# A nanobody against a Saccharibacteria DUF1048 protein

A lone phenylalanine is the only aromatic residue in this site on a DUF1048 domain-containing protein from unclassified Candidatus Saccharibacteria. It lies on a mostly helical surface, among aliphatic side chains and many acidic ones. The binder is a 126-residue nanobody, numbered sequentially along its chain rather than by an antibody scheme.

Target sequence: MSKILDRLVGSLDEKREYKKIEARARALPSEYSTAYSEIKKYIFNTSGIVTMDPLKVLVDILEEAAANNKRVLEVTGPDVAAFADELVRGEHSYHEEQRNKLNATITKRLGRKE

Starting nanobody: QVQLQESGGGLVAAGGSLRLSCAASGNTSSILIMGWYRQAPGKERELVASIFGPNFTKYADSVKGRFTISRDNAKNTVYLAMASLKPEDTAVYYCAAITNIRYMPNRGRPEAYDYWGQGTQVTVSS

Folding the sequences together gives this model.
């Protein structure tokens, strides 16, 4: 329930980008707009900190599916939650990279006198 | 860290079929996109096909209708079923992976892929 506090507090550019993503999703045909809303809700309910990147990619995928007359379930498969879980796995990889970068930076600085 | 290993390449007559496999190992949970690129002598690597999830796929125009990419979710293995092969399909085929979500919009460009296999040769004789 603290997703707004954790992720939506950001720069004006990030807030504008979120609004653009939301507008793109609302402009999709009903099937795809519904899928966006439900998958977004699932991601926010099951993930701790989420960047805009999964949502941007989700809209890209749904726009492409709609343009090619592919149904949502054709693209996601019947386990839509598994599809959503894959979408946010990139957040884990990015997070691990940032953790490693922090650890390396601090280790380097602790081993040197400034 | 991800390792990719291709298999299934070889020599085949025109009109024939081959099935390539790419097995991923290491930190496979970080993989978002898996795809196939190919490089003929003297040419740049070009996208053949990519896949995200069970069926979000992209194909080069030159292979649409002849090649099919698929994924075995349980084993992080990606396949390329190639049918109606032509001499023009002769190339080294590389498996590649995107692990950073920021690069997914660029999945048609080789620079977006941070892991590559060693390649497998496909030769289509006339």
């Amino acid at each position: 329930m603290s997703k707004i506090l954790d992720r939506l507090v950001g720069s004006l550019d990030e807030k504008r980008e979120y609004k653009k993503i939301e507008a793109r999703a609302r402009a999709l045909p009903s099937e795809y707009s519904t899928a966006y809303s439900e998958i977004k809700k699932y991601i926010f309910n099951t993930s701790g900190i989420v960047t805009m990147d999964p949502l941007k990619v989700l809209v890209d995928i749904l726009e492409e599916a709609a343009a090619n007359n592919k149904r949502v379930l054709e693209v996601t498969g019947p386990d839509v939650a598994a599809f959503a879980d894959e979408l946010v796995r990139g957040e884990h990889s990015y997070h691990e990279e940032q953790r490693n970068k922090l650890n390396a930076t601090i280790t380097k600085r602790l081993g040197r006198k400034e | 860290q991800v390792q990719l290993q291709e298999s299934g390449g070889g020599l085949v007559a025109a009109g024939g079929s081959l099935r390539l496999s790419c097995a991923a190992s290491g930190n496979t949970s970080s993989i978002l996109i898996m795809g196939w690129y190919r490089q003929a002598p003297g040419k740049e690597r070009e996208l053949v096909a990519s896949i995200f999830g069970p069926n979000f796929t992209k194909y080069a125009d030159s292979v649409k209708g002849r090649f099919t990419i698929s994924r075995d979710n349980a084993k992080n293995t990606v396949y390329l079923a190639m049918a109606s092969l032509k001499p023009e399909d002769t190339a080294v085929y590389y498996c590649a992976a995107i692990t950073n979500i920021r690069y997914m919009p660029n999945r048609g460009r080789p620079e977006a892929y941070d892991y590559w296999g060693q390649g497998t040769q496909v030769t289509v004789s006339s």

None of these binders has been made or tested, so every structure and binding effect is computed. Each variant is compared with the parent sequence, the best design up to that point.

## CDR2 and its neighbouring loops

Is F52V+G53L+F56A good or bad news for binding? Bad news, with a large predicted loss. In the parent sequence, CDR2's Phe52 rests on target Ile61, Phe83, Glu86 and Leu87, Phe56 covers target Ile61, Glu64 and Val75, and Gly53 grazes target Glu86. The variant cannot be placed on the target with confidence. Shrinking both rings plausibly hollows out the interface, though the three changes cannot be separated.

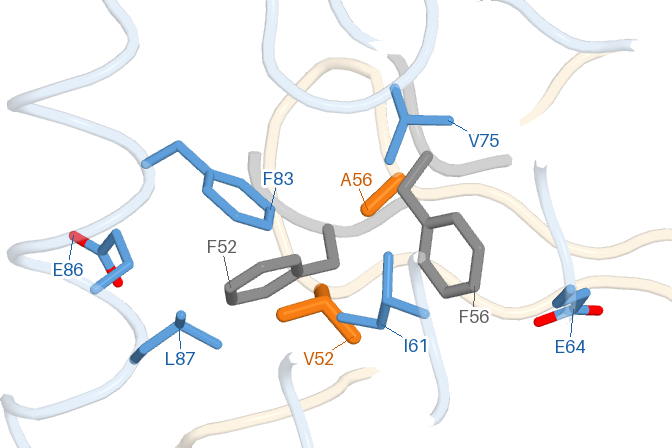
Close-up of F52V and F56A near target Ile61, Val75, Phe83 and Leu87, with old side chains gray, new ones orange and target residues blue. Throughout, dashed lines are the polar contacts of just the one model drawn; the text follows the consensus of the predictions, so the two can differ.

How does binding shift, if at all, with S29T+N55Y+P105T? It is predicted to shift sharply upward, and this becomes the parent sequence. CDR2's Asn55 hydrogen-bonds to the backbone of target Glu74, whereas Tyr55 spreads across target Thr76, Gly77 and Pro78, a good shelf for a flat ring. Two glancing contacts also firm up: CDR1's Thr29 makes a backbone hydrogen bond to target Arg89, and CDR3's Thr105 sits against target Asp60. Binder Arg107 adds a salt bridge to that aspartate. The gain belongs to the three changes together.

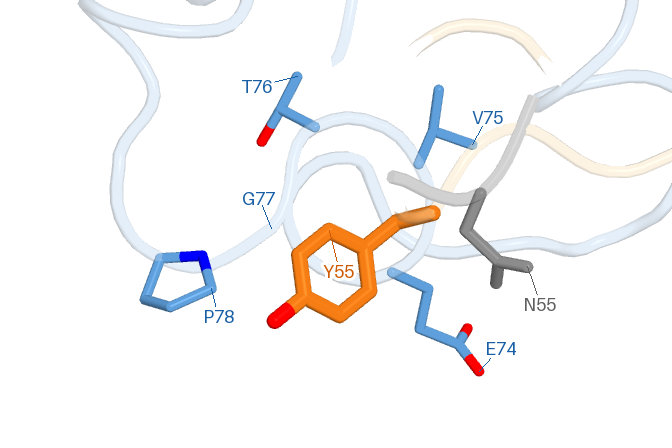
Close-up of N55Y beside target Glu74, Val75, Thr76, Gly77 and Pro78.

How does T29R+R107N alter recognition of the target? Modelled recognition worsens greatly. Binder Arg29 keeps the backbone bond to target Arg89. In CDR3, however, Arg107 pairs with both target Asp60 and Glu64, and the short, neutral asparagine holds no lasting contact. Losing those salt bridges is the likelier cause.

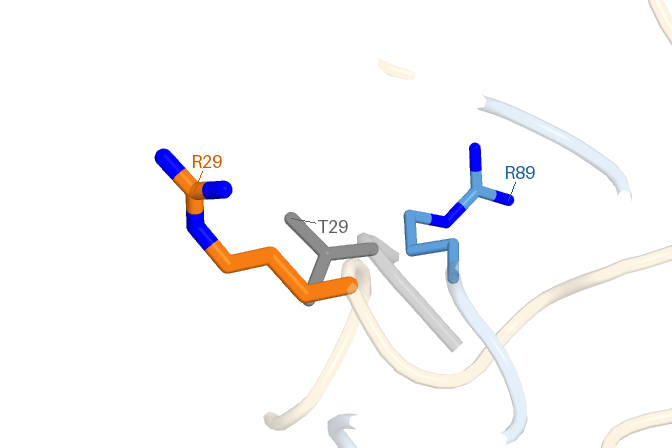
Close-up of T29R with target Arg89.

Would G53M+K58R be worth keeping? Yes, predicted binding improves, and both changes enter the parent sequence. Where CDR2's Gly53 only brushes target Glu86, methionine lies against Ala82, Phe83 and Glu86, apparently filling spare room with a flexible, nonpolar chain. Binder Arg58 preserves the lysine's salt bridge to target Glu64. The pair comes out ahead even though framework Arg71 loses its bridge to target Glu86.

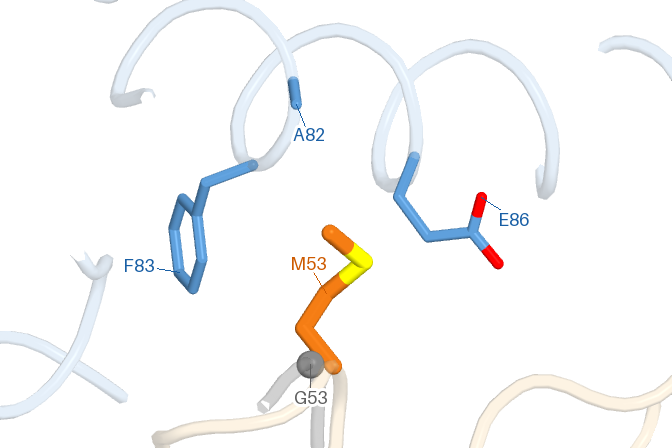
Close-up of G53M against target Ala82, Phe83 and Glu86.

Gain, loss or no change from T29Y+I31N+F56V? A large computed loss. Both CDR1 positions retain their backbone bonds to target Arg89, and Tyr29 also leans on it. Binder Val56 still meets target Ile61 and Val75 but no longer Glu64, while its neighbours Met53 and Tyr55 lose target Ala82 and Pro78. The smaller side chain may loosen CDR2 as a whole.

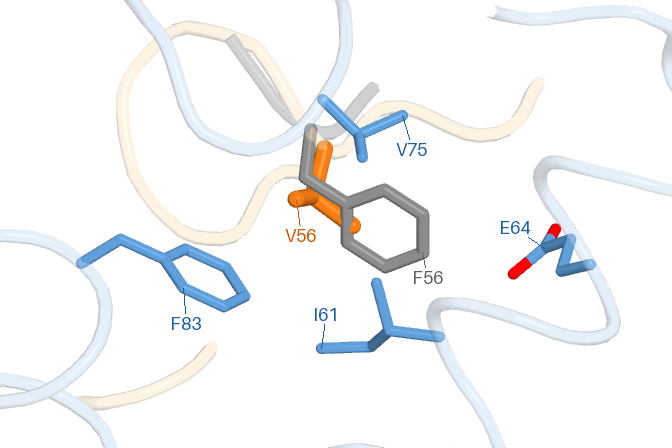
Close-up of F56V with target Ile61, Glu64, Val75 and Phe83.

## The acidic helix and the Gly77–Pro78 loop

Is R102K a good idea or a bad one? Neither, really: predicted binding holds about steady, and the parent sequence keeps arginine. Either side chain at this CDR3 position forms a salt bridge with target Asp53, suggesting that the charge matters more than the group carrying it.

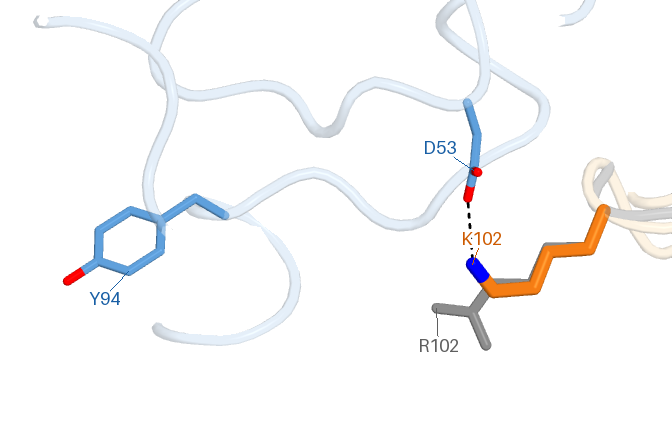
Close-up of R102K with target Asp53 and Tyr94.

What news does F56Y+R107W bring for binding? Bad news, as the predicted drop is steep. Binder Tyr56 keeps the phenylalanine's packing partners and adds a hydrogen bond to target Glu64. Trp107, though, gives up the salt bridges to target Asp60 and Glu64 and finds nothing steady in exchange. Bulk seems no substitute for charge here, although the tyrosine may also contribute.

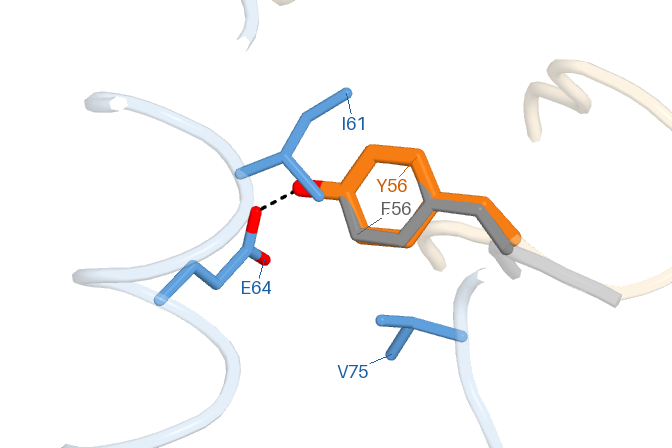
Close-up of F56Y with target Ile61, Glu64 and Val75.

Which way does binding move with Y55H+R58K? Downward, by prediction. Binder Tyr55 now spans target Val75, Gly77 and Pro78, while the smaller histidine touches Val75, Thr76 and Gly77 and misses the proline. Binder Lys58 still pairs with target Glu64. The missing ring-to-proline contact is a reasonable explanation, but a cost from the lysine cannot be excluded.

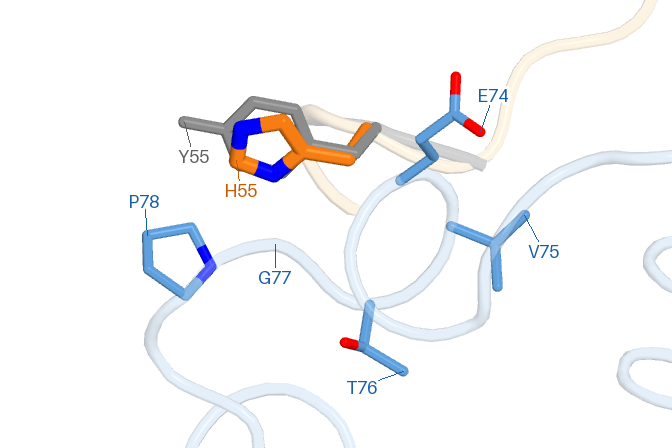
Close-up of Y55H along the target stretch from Glu74 to Pro78.

What does M53G+Y55H+R102K do to recognition? It worsens in the model. Binder Gly53 abandons the methionine's hold on target Ala82 and Phe83, and His55 again falls short of target Pro78. Lys102 keeps its bridge to target Asp53 and makes little difference alone, which points to the two CDR2 changes. Framework Arg71 regains target Glu86, but also comes near the like-charged Arg89.

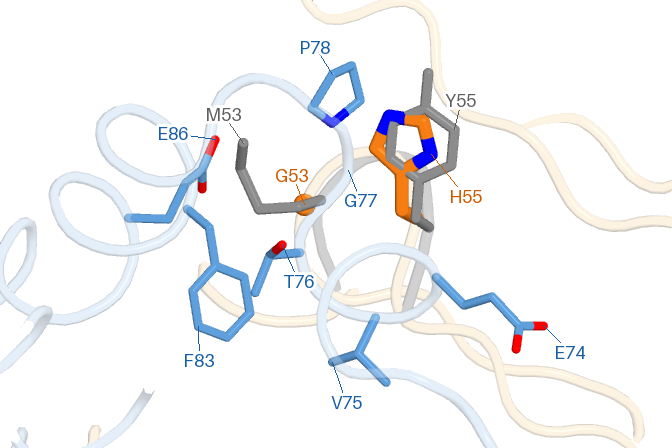
Close-up of Y55H and M53G with target Glu74 to Pro78, Phe83 and Glu86.

## CDR1 and the rim of the site

If I33L were adopted, would it earn its place? Yes, predicted binding improves, and Leu33 joins the parent sequence. Neither isoleucine nor leucine at this CDR1 position touches the target consistently, so contacts do not explain the gain. An effect on the nanobody's own loop shape is possible.

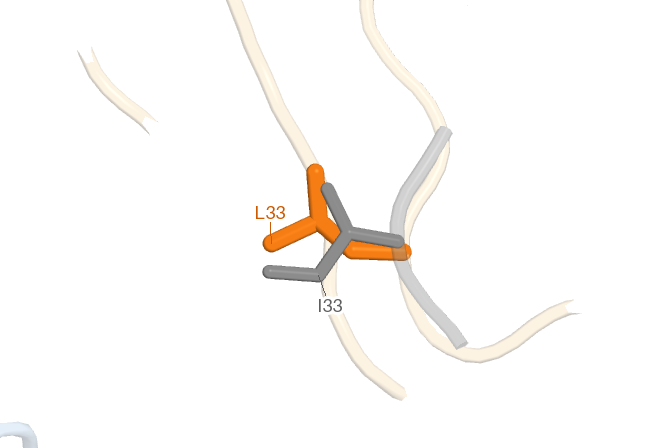
Close-up of I33L, with no target residue near enough to be drawn.

Does T29I+L32H+F56L bring a gain, a loss or no change? A large predicted loss. Binder Ile29 keeps the backbone bond to target Arg89. His32 leaves the leucine's spot on target Gly90 to hydrogen-bond with Glu86 and lean on Arg89. Binder Leu56 retains target Ile61 and Val75, but loses Glu64 and the backbone-to-backbone bond with Val75, while binder Phe52 slips off Ile61. The new polar contact apparently cannot offset the looser packing.

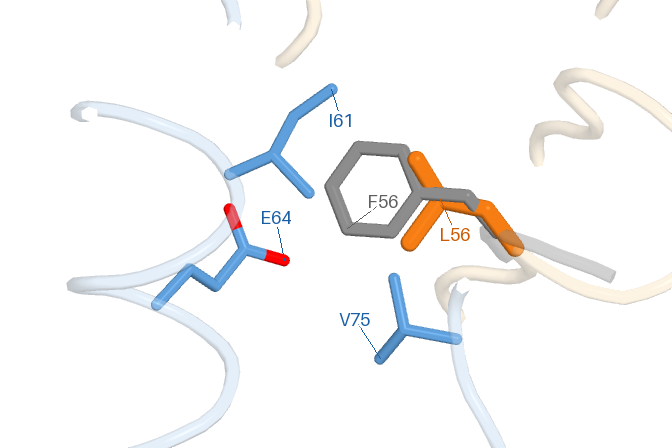
Close-up of F56L with target Ile61, Glu64 and Val75.

And L32E: good idea or bad? Bad, since predicted affinity drops. Binder Leu32 lies over target Gly90, where the absence of a side chain lets a nonpolar group approach the helix closely. Glutamate gains a salt bridge to target Arg89 but sits near the negative Glu86, and binder Ile101 loses target Asp53, Pro54 and Gly90. Repulsion and disturbed packing probably outweigh the bridge.

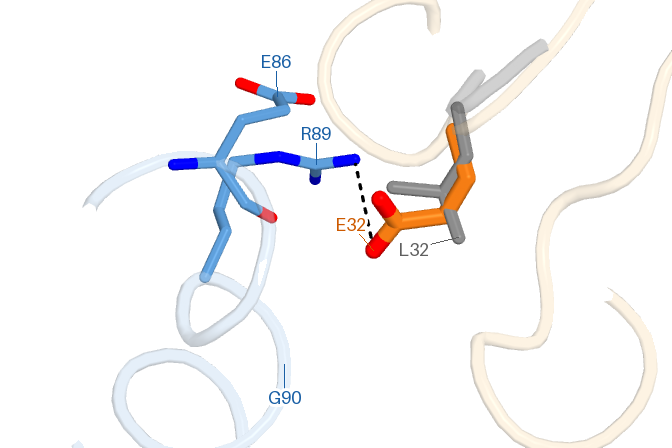
Close-up of L32E with target Glu86, Arg89 and Gly90.

Is T105D welcome or unwelcome news? Unwelcome, with weaker binding predicted. CDR3's Thr105 nestles against target Val57 and Asp60. Aspartate forms a salt bridge with target Lys56, but loses Val57 and remains beside Asp60. A small neutral side chain seems better suited to this partly nonpolar, partly acidic spot.

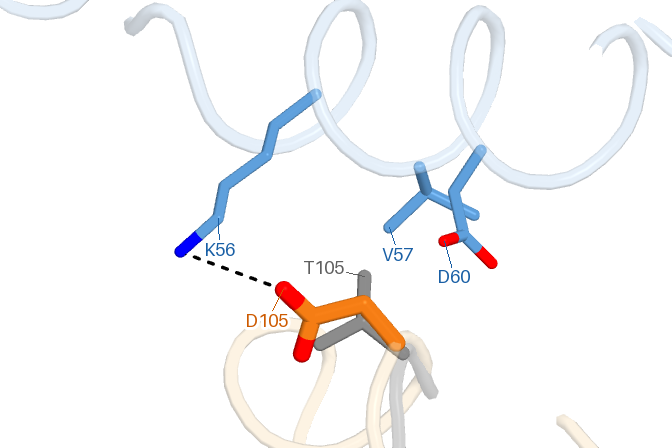
Close-up of T105D with target Lys56, Val57 and Asp60.

Does binding shift with L32R+R58H? It shifts far downward in the calculation. Binder Arg32 trades target Gly90 for packing and a hydrogen bond to the backbone of Arg89, bringing two positive charges together. As with Glu32, binder Ile101 loses target Asp53, Pro54 and Gly90, though here it picks up Leu87. In CDR2, His58 reduces the salt bridge with target Glu64 to a hydrogen bond. Either change could be costly.

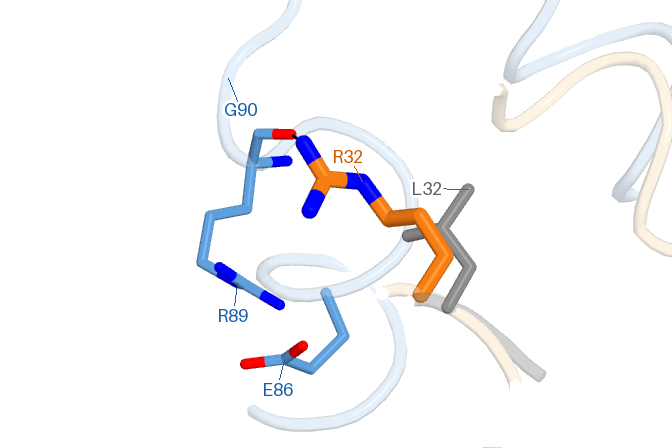
Close-up of L32R with target Glu86, Arg89 and Gly90.

## The patch around Phe83 and Leu87

How is recognition affected by I31E+M53S+F56Y? It is predicted to worsen greatly. Binder Glu31 keeps the isoleucine's backbone bond to target Arg89. Ser53 gives up the methionine's packing on target Ala82, Phe83 and Glu86, and only skims Val75. Binder Tyr56 hydrogen-bonds to target Glu64 but lacks the backbone bond to Val75, and Phe52 loses target Ile61. Thinner packing across CDR2 is a plausible cause.

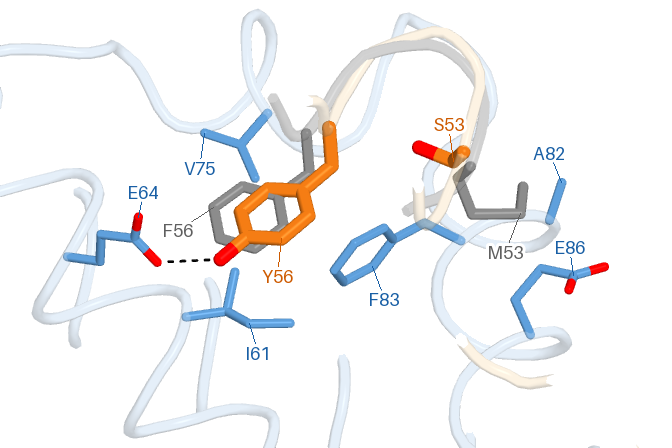
Close-up of F56Y and M53S with target Ile61, Glu64, Val75, Ala82, Phe83 and Glu86.

Is F52N a change to keep? No, predicted binding falls heavily. Binder Phe52 joins target Ile61 on one helix to Phe83, Glu86 and Leu87 on another. With a small polar amide in its place, no reliable arrangement of the complex emerges. Because this change stands alone, it is the clearest sign that the ring anchors the interface.

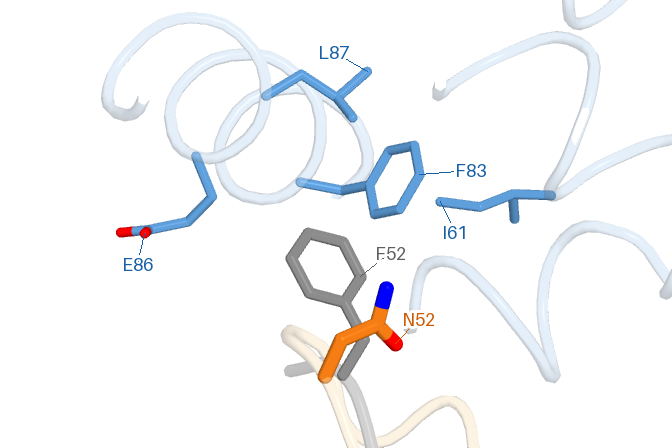
Close-up of F52N with target Ile61, Phe83, Glu86 and Leu87.

Gain, loss or neither from S30L+R58E+I101R? A large loss is predicted. CDR3's Arg101 keeps target Asp53 and Pro54, swaps Gly90 for Val88, bonds to the backbone of Leu87 and Arg89, and pairs with Glu91. Binder Leu30 loses the serine's faint touch on target Arg89. Meanwhile binder Glu58 turns a salt bridge with target Glu64 into a meeting of like charges, and Arg107 loses that glutamate too. The charge reversal may well swamp anything Arg101 offers.

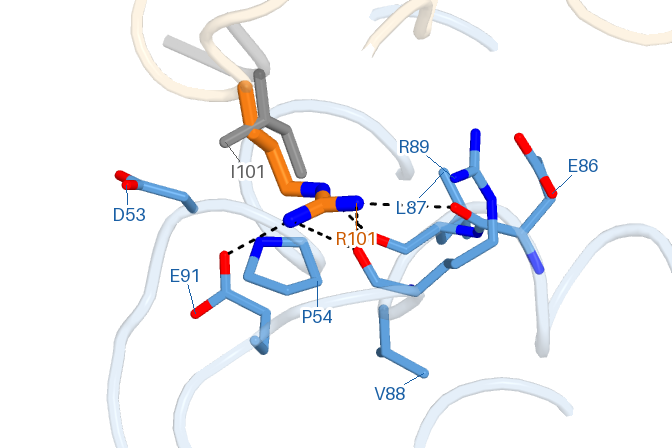
Close-up of I101R with target Asp53, Pro54, Leu87, Val88, Arg89 and Glu91.

What about I101L+M104W, good idea or bad? Bad, with a large fall in expected affinity. In CDR3, Leu101 keeps target Pro54 and Gly90 but exchanges Asp53 for Val57, and Trp104 extends the methionine's Val57 contact to Asp60 and Ile61. Around them, binder Arg102 loses its bridge to target Asp53, Thr105 leaves target Val57, and Phe56 loses its backbone bond to target Val75. The bulky indole may push its neighbours out of position, though the leucine could share responsibility.

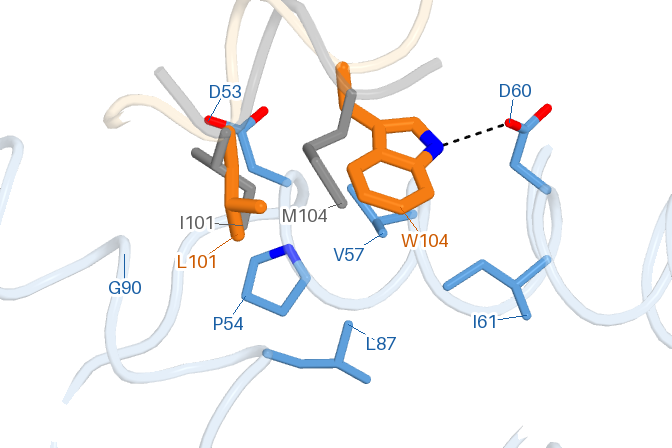
Close-up of I101L and M104W with target Asp53, Pro54, Val57, Asp60, Ile61, Leu87 and Gly90.

## The interface as a whole

The best design carries S29T+I33L+G53M+N55Y+K58R+P105T. It is predicted to bind far better than the starting nanobody, with a confidently modelled interface.

Its sequence: QVQLQESGGGLVAAGGSLRLSCAASGNTTSILLMGWYRQAPGKERELVASIFMPYFTRYADSVKGRFTISRDNAKNTVYLAMASLKPEDTAVYYCAAITNIRYMTNRGRPEAYDYWGQGTQVTVSS

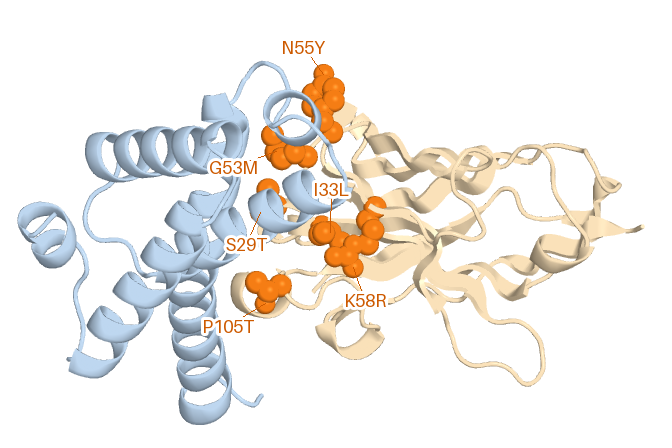
The whole final complex, with the target pale blue, the binder pale orange and side chains that differ from the start as orange spheres.

What does this target want from a binder? The predictions favor a nonpolar, aromatic CDR2: Phe52 on target Ile61, Phe83 and Leu87, Met53 against Ala82 and Phe83, Tyr55 reaching Pro78, and Phe56 over Ile61 and Val75. The case for Phe52 is direct, while the others rest on combined changes.

They also favor positive charges facing the acidic helix: binder Arg58 at target Glu64, Arg107 at Asp60 and Glu64, and arginine or lysine at binder position 102 for Asp53. Moderately sized, uncharged Leu32, Ile101, Met104 and Thr105 cover the target around Gly90, Pro54 and Val57. Binder positions 29 and 31 hold target Arg89 through backbone bonds that survive varied side chains, and Leu33 helps without steady contact.

The predictions argue against shrinking the CDR2 rings, removing or reversing the positive charges, and putting a charge at binder position 32 or an acid at 105. On this surface, a new salt bridge does not appear to pay when it displaces packing or brings like charges together.